The target is a contact-dependent growth inhibition system immunity protein from an unclassified Streptomyces.

Target sequence, possibly one domain of the protein: MNDLELSLEQIEGAPWPAPSDDDTRLVRTAHALRREPIGALDAEGLRLLISQDIGLDMLVPRAVTLLREDPLAEGDHYPGDLLGAVLEVPVDFWTRHRDLAAEVEQIAASVPPEDLFTPLPERIALFRTAVNR

Starting nanobody, numbered sequentially along the chain: QVQLQESGGGLVQAGGSLRLSCAASGTDISDYYSGWYRQAPGKEREFVAAIDLLGSTSYADSVKGRFTISRDNAKNTVYLQMNSLKPEDTAVYYCAVALYDDDTNRFVLYWGQGTQVTVSS

The two are predicted to dock like this:
Amino acid sequence: MNDLELSLEQIEGAPWPAPSDDDTRLVRTAHALRREPIGALDAEGLRLLISQDIGLDMLVPRAVTLLREDPLAEGDHYPGDLLGAVLEVPVDFWTRHRDLAAEVEQIAASVPPEDLFTPLPERIALFRTAVNR
Amino acid sequence: QVQLQESGGGLVQAGGSLRLSCAASGTDISDYYSGWYRQAPGKEREFVAAIDLLGSTSYADSVKGRFTISRDNAKNTVYLQMNSLKPEDTAVYYCAVALYDDDTNRFVLYWGQGTQVTVSS
């Protein structure tokens, strides 16, 4: 079984406790998405999990695959919100994955400036600061 | 504590020039992204110009060829030279600097209080 047919829950081998009545819709959605096959996650599923720092080692490469086809791939929020989430992953992730950082830089550089709206220009600048230290 | 102090704004005739300054204290800006943004009444804040840690500059299309960003590391100051000013350039101009946040392992933007630029026709 290849990794795209497995969920994050299966790969990590650590089921999360069932959500409680006090959990937000965001938390409940993250629990549900962790049980979906990684290959079935769309732009919004990837955006949500990546923005919460969940499964970055498995999900960022998936997001980059989508972003190579469409740098402005959109989840539920705005054009390019998937790229926006990827640009905001912790600095230490990029230190461990310099090949992915180079791909993300090429993707960001490929977008014409007139197609970049807030918050993307700021996030690209912050990403470049992180990867060029 | 990091502080950003903008200066150099004011009232100027169309076609004129102004030089904005952003002096930083509590951090060394030579290692980080610095930028200028502006906000006109009733509009969202928009990007104007930036200079990154490597000295590479970028500009919004609306200001290319008229505005120049620069940095003086010895004075810990970033500048925006604004030439050929138009009434459309009227806005509050904000300095922004990227600083590392240990708690989140991320860079975040810190903002100045802004300086008003008014271009009359």
């Amino acid at each position: 079984m290849n990794d795209l047919e497995l969920s994050l829950e299966q790969i990590e081998g650590a089921p999360w406790p069932a959500p409680s009545d006090d959990d937000t819709r965001l938390v409940r959605t993250a629990h549900a998405l962790r049980r979906e096959p990684i290959g079935a996650l769309d732009a919004e599923g990837l955006r949500l999990l990546i923005s919460q720092d969940i499964g970055l080692d498995m999900l960022v490469p998936r997001a980059v695959t989508l972003l190579r086809e469409d740098p402005l791939a959109e989840g539920d929020h705005y054009p390019g919100d998937l790229l926006g989430a990827v640009l905001e992953v912790p600095v230490d992730f990029w230190t461990r994955h310099r090949d992915l950082a180079a791909e993300v830089e090429q993707i960001a550089a490929s977008v014409p400036p007139e197609d970049l709206f807030t918050p993307l220009p700021e996030r690209i600048a912050l990403f470049r600061t992180a990867v060029n230290r | 504590q990091v502080q950003l102090q903008e200066s150099g704004g004011g009232l100027v005739q169309a076609g004129g020039s102004l030089r904005l300054s952003c002096a930083a204290s509590g951090t060394d800006i030579s290692d980080y992204y610095s930028g200028w943004y502006r906000q006109a009444p009733g509009k969202e804040r928009e990007f104007v110009a930036a200079i990154d840690l490597l000295g590479s500059t970028s500009y919004a299309d609306s200001v290319k060829g008229r505005f120049t960003i620069s940095r003086d590391n010895a004075k810990n100051t970033v500048y925006l030279q604004m030439n050929s000013l138009k009434p459309e350039d009227t806005a509050v101009y904000y300095c922004a600097v990227a600083l590392y946040d240990d708690d989140t392992n991320r860079f975040v933007l810190y903002w100045g209080q802004g300086t008003q630029v008014t271009v009359s026709s």

Every structure and outcome here comes from computational prediction, with nothing measured in a laboratory.

The first variant carries T57I, at a binder CDR2 position that makes no steady contact with the target. It outperforms the starting design in silico and becomes the parent, the design to which further mutations are added. The isoleucine finds no lasting partner either, and binder N105 loses a hydrogen bond to the backbone of target V91. The contacts do not explain the gain.

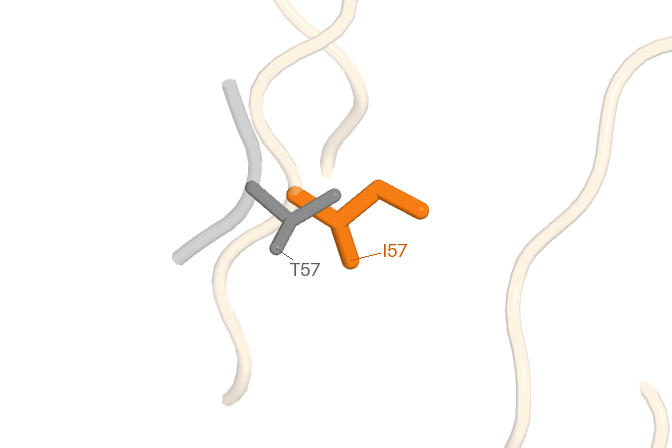
T57I is shown with the old side chain in gray and the new in orange; target residues, blue in close-ups, are too distant to be drawn here. These views use one predicted model apiece and draw its polar contacts as dashes; a bond that most other predictions lack is treated as absent in the text.

Y33K and N105K introduce lysines into CDR1 and CDR3. In the parent, Y33 rests against target A125, while N105 lies along target P90, V91 and D92 and hydrogen-bonds to the backbone there. The variant is predicted to bind far worse and is discarded. It has no reliable pose to inspect. Long, charged side chains may be costly to bury at these sites, but the two effects cannot be separated.

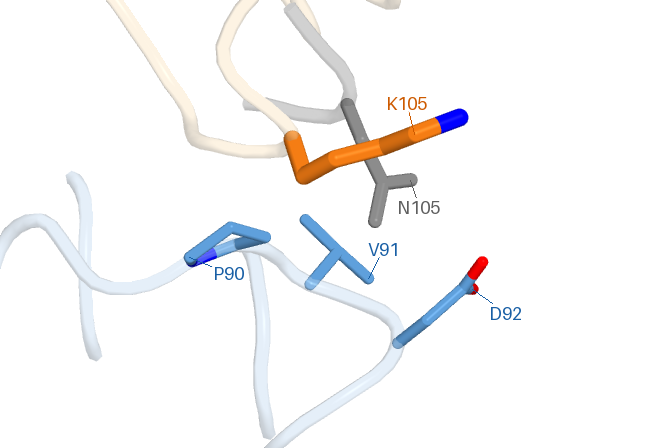
N105K is overlaid on the parent's pose beside target P90, V91 and D92.

The next variant combines L53I with Y100L. Binder L53, in CDR2, touches target T129, N132 and R133, and binder Y100, in CDR3, touches target V91. This pair is predicted to bind better, and both mutations are kept. I53 retains the leucine's partners and also reaches target R128, whereas L100 only grazes V91. Binder N105 stops packing against V91 and exchanges its hydrogen bond to the D92 backbone for one to that target residue's side chain. Isoleucine's branching may fit the end of the target helix better, although either mutation could be responsible.

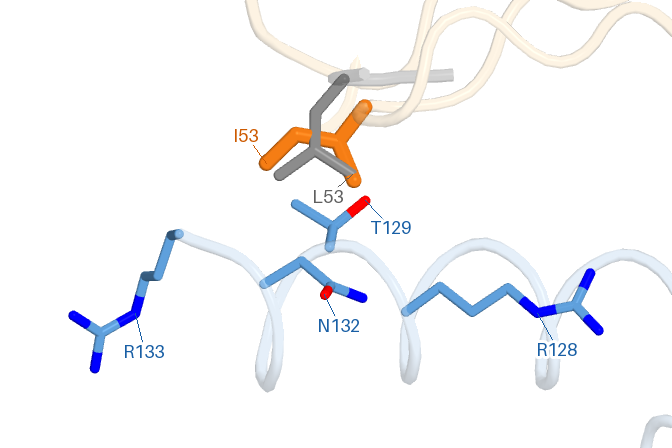
L53I is shown with target R128, T129, N132 and R133.

L54V shortens a CDR2 residue that leans on target N132. It comes with F107R, which replaces a CDR3 ring seated among target V91, L126, T129, A130 and R133. In silico the variant underperforms by a wide margin, so the parent stands. No dependable binding arrangement emerges. A likely cause is the placement of arginine's charge on a largely nonpolar patch, though the valine may contribute.

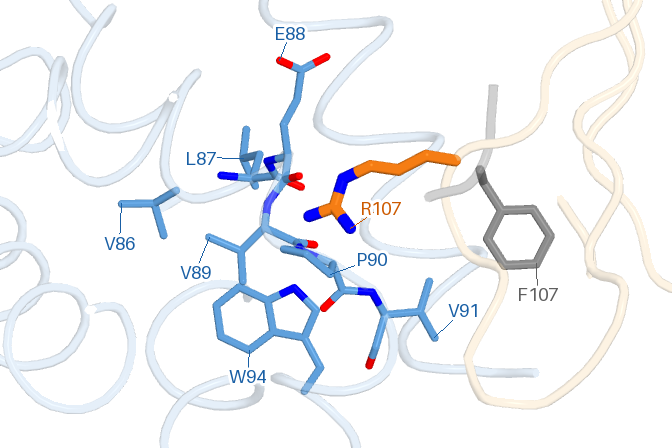
F107R is laid onto the parent's pose near target V86 through V91 and W94.

D52S and L109Y follow. Binder D52, in CDR2, only brushes target R128, while binder L109, in CDR3, sits against target E122 and L126. Predicted binding is much worse, and neither mutation is retained. With the complex too uncertain to read, the explanation is conjecture: serine removes a negative charge near the arginine, and tyrosine adds bulk and a hydroxyl beside the target leucine.

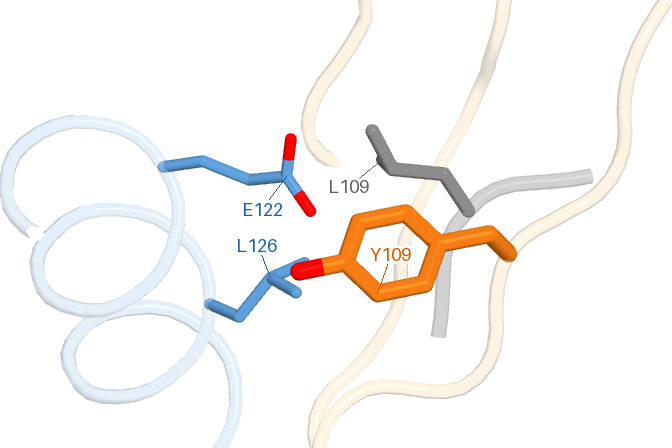
L109Y is placed on the parent's pose next to target E122 and L126.

Y33V with L109G shrinks the binder side chain that meets target A125 and removes the one that meets E122 and L126. The variant greatly underperforms the parent in silico and is dropped. Its position on the target is unresolved. Both mutations take packing surface away from the same target helix, which plausibly leaves it poorly covered.

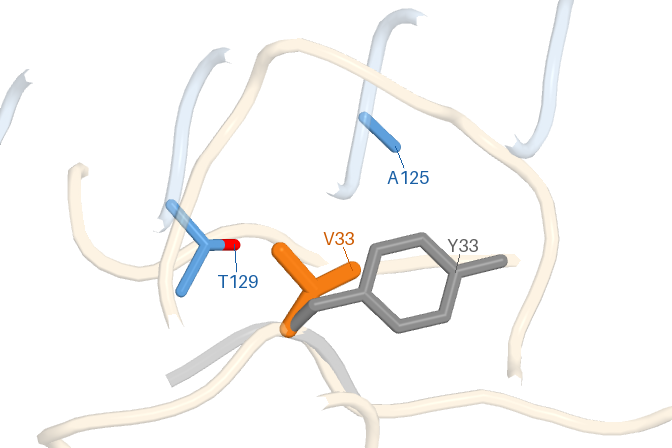
Y33V is superimposed on the parent's pose with target A125 and T129.

Another variant pairs D28T, at a CDR1 position without a steady target partner, with F107I, where the ring touches target V91, L126, T129, A130 and R133. It is predicted to bind better and becomes the parent. I107 gives up R133 but keeps the rest of the patch. Elsewhere, binder framework residue Y37 gains a hydrogen bond to target E122, binder D52 forms a salt bridge with target R128, and binder L100 settles against target V91. A smaller hydrophobic residue at 107 may let the surfaces close together, although a contribution from D28T cannot be excluded.

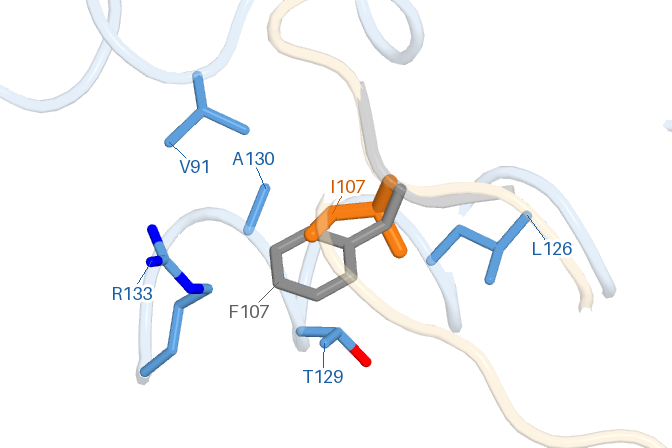
F107I is shown among target V91, L126, T129, A130 and R133.

D52E lengthens the binder acid that now pairs with target R128, and L109F puts a ring in place of the leucine against target E122 and L126. The variant performs about as well as the parent in silico and is not adopted. F109 keeps the leucine's partners, but E52 has no steady contact. Binder Y37 loses its hydrogen bond to target E122, while binder A98 comes to rest on target T129. These gains and losses may roughly cancel.

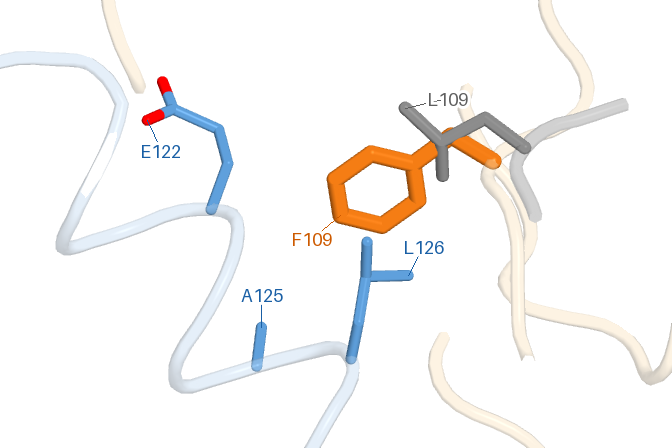
L109F is shown beside target E122, A125 and L126.

Y33A, made alone, reduces the CDR1 tyrosine on target A125 to a methyl side chain. The result is predicted to bind far worse, and the tyrosine stays. No trustworthy pose is found, but here the loss belongs to a single mutation. The broad ring probably fills space over the target's small alanine, which would also fit the earlier results with lysine and valine.

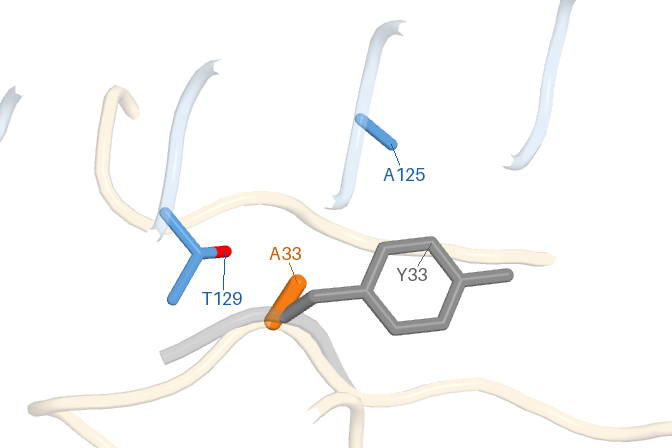
Y33A is overlaid on the parent's pose near target A125 and T129.

Y32T changes the neighboring CDR1 tyrosine, which lightly touches target T129, and L109F again replaces the leucine on target E122 and L126. Together they underperform severely in silico and are set aside. The complex cannot be placed with confidence, so no contacts account for the loss. Because F109 is tolerated alongside D52E, the cause may be Y32T or this particular combination.

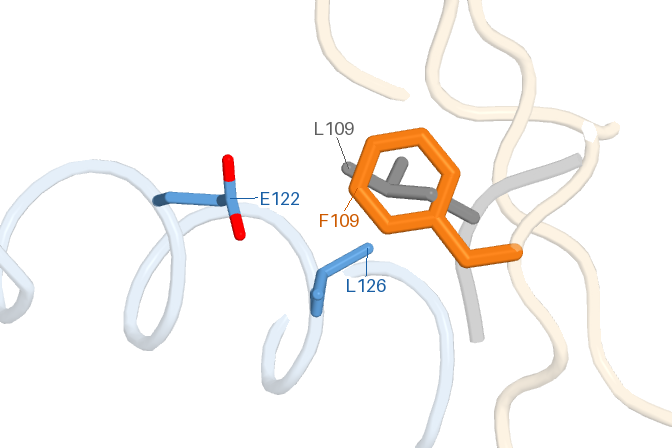
L109F is laid onto the parent's pose with target E122 and L126.

Y33K is next tried with I107L, altering the binder ring on target A125 and the isoleucine on target V91, L126, T129 and A130. Binding is predicted to be far worse, leaving the parent unchanged. There is no well-defined pose. Losing Y33 could account for the whole effect, so the variant says little about leucine at 107.

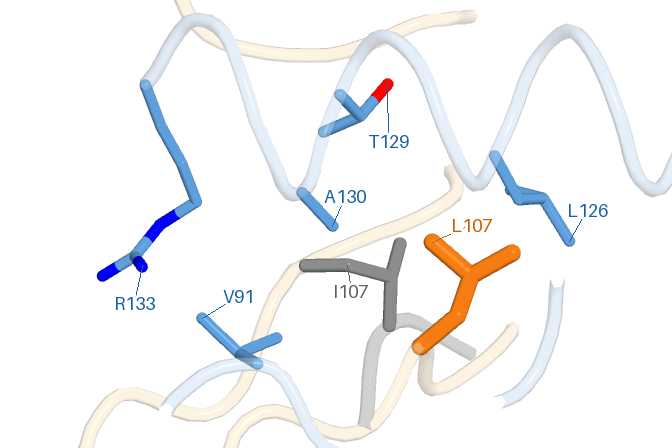
I107L is placed on the parent's pose among target V91, L126, T129, A130 and R133.

I53P and N105G both change what the binder's backbone can do. I53 spans target R128, T129, N132 and R133, while N105 touches target P90 and D92 and hydrogen-bonds to V91 and D92. The variant underperforms heavily in silico and is not kept. P53 reaches only R128 and T129, and G105 retains only the backbone-to-backbone hydrogen bond with V91. The thinner interface probably explains the loss, perhaps compounded by a constrained CDR2 and a looser CDR3.

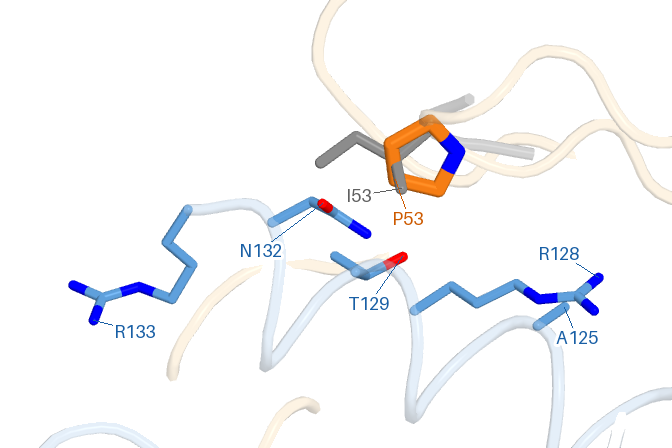
I53P is shown with target A125, R128, T129, N132 and R133.

Y32T and D52E are now combined, replacing the binder tyrosine that skims target T129 and the aspartate that bridges to target R128. This variant outperforms the parent in silico and takes its place. T32 still makes only glancing contact, while E52 keeps the salt bridge and adds packing against target A125. Glutamate's extra methylene may allow both interactions at once. Yet each mutation fares differently when paired with L109F on the same parent, so context appears to matter and neither earns sole credit.

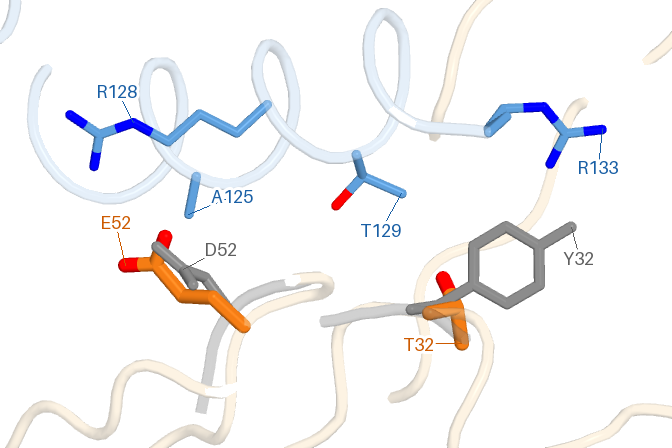
D52E and Y32T are shown with target A125, R128, T129 and R133.

R106Y replaces a CDR3 arginine that forms a salt bridge with target D53, hydrogen-bonds to the backbone of target E88 and lies against target P90. The variant is predicted to bind much worse, and the arginine is retained. No credible pose remains. Tyrosine could plausibly pack against the proline, but it cannot supply the positive charge that complements the aspartate.

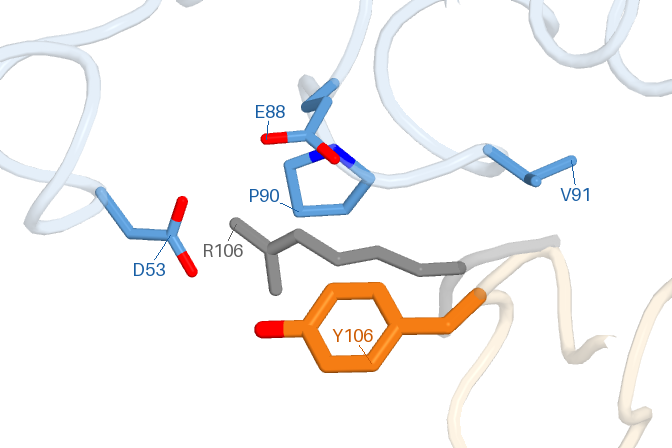
R106Y is superimposed on the parent's pose with target D53, E88, P90 and V91.

Y33Q with R106H exchanges the binder tyrosine, now touching target A125 and L126, and the arginine that engages target D53, E88 and P90. In silico the pair underperforms sharply and is discarded. The binding geometry is again uncertain. Glutamine lacks the ring's broad face, and histidine is shorter than arginine and mostly uncharged, so both may contribute.

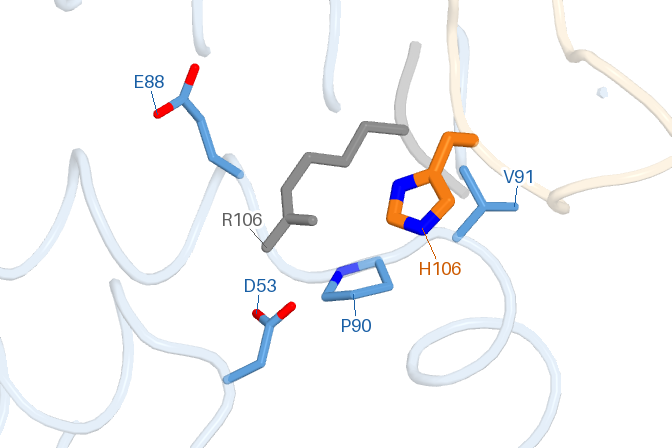
R106H is overlaid on the parent's pose near target D53, E88, P90 and V91.

L54Y enlarges the binder residue on target N132, while N105G removes the side chain that lies on target P90 and D92 and hydrogen-bonds to the backbone of V91 and D92. The variant is predicted to bind worse, and the parent stands. Y54 still meets N132, but G105 keeps only its main-chain bond to V91. Loss of the asparagine's interactions is the likelier cause, though it is not tested alone.

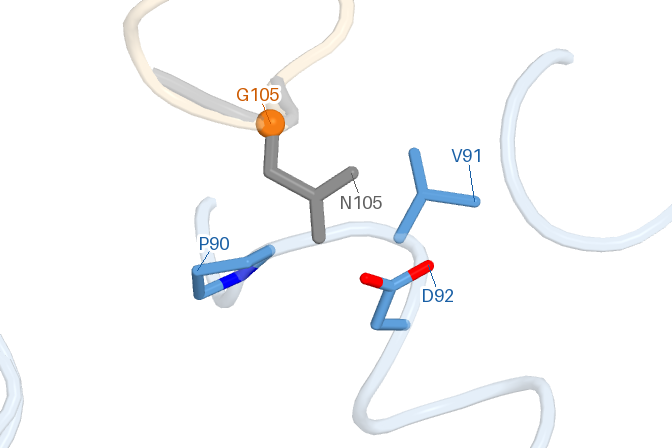
N105G is shown beside target P90, V91 and D92.

The best design carries D28T, Y32T, D52E, L53I, T57I, Y100L and F107I. Its interface is modelled with confidence, and it is predicted to bind far better than the starting nanobody.

Its sequence is: QVQLQESGGGLVQAGGSLRLSCAASGTTISDTYSGWYRQAPGKEREFVAAIEILGSISYADSVKGRFTISRDNAKNTVYLQMNSLKPEDTAVYYCAVALLDDDTNRIVLYWGQGTQVTVSS

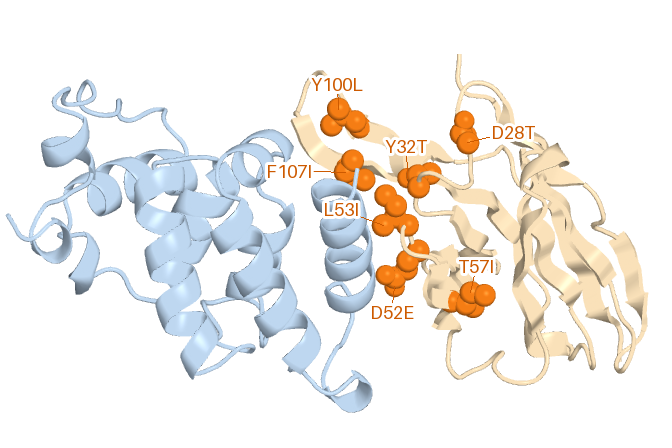
The final complex shows the target in pale blue and the binder in pale orange, with side chains that differ from the start as orange spheres.

The predictions favor a binder that covers both the target's helical stretch from E122 to N132 and its segment from E88 to D92. The clearest requirements, each supported by a single mutation, are the ring of binder Y33 over target A125 and L126, and the long, positive side chain of binder R106 reaching target D53. Paired mutations suggest keeping asparagine at binder 105 to hydrogen-bond to the target backbone, a compact hydrophobic residue such as isoleucine at 107 between target V91 and the helix, and an acid at 52 opposite target R128. Aliphatic residues at binder 53, 54, 100 and 109 complete the packing, while framework Y37 hydrogen-bonds to target E122.

The predictions argue most directly against replacing binder Y33 or R106. With less certainty, since each change has a companion, they disfavor serine at 52, proline at 53, glycine or lysine at 105, arginine at 107, and glycine or tyrosine at 109. Phenylalanine at 109 is tolerated in one setting but not another, which leaves leucine the safer predicted choice.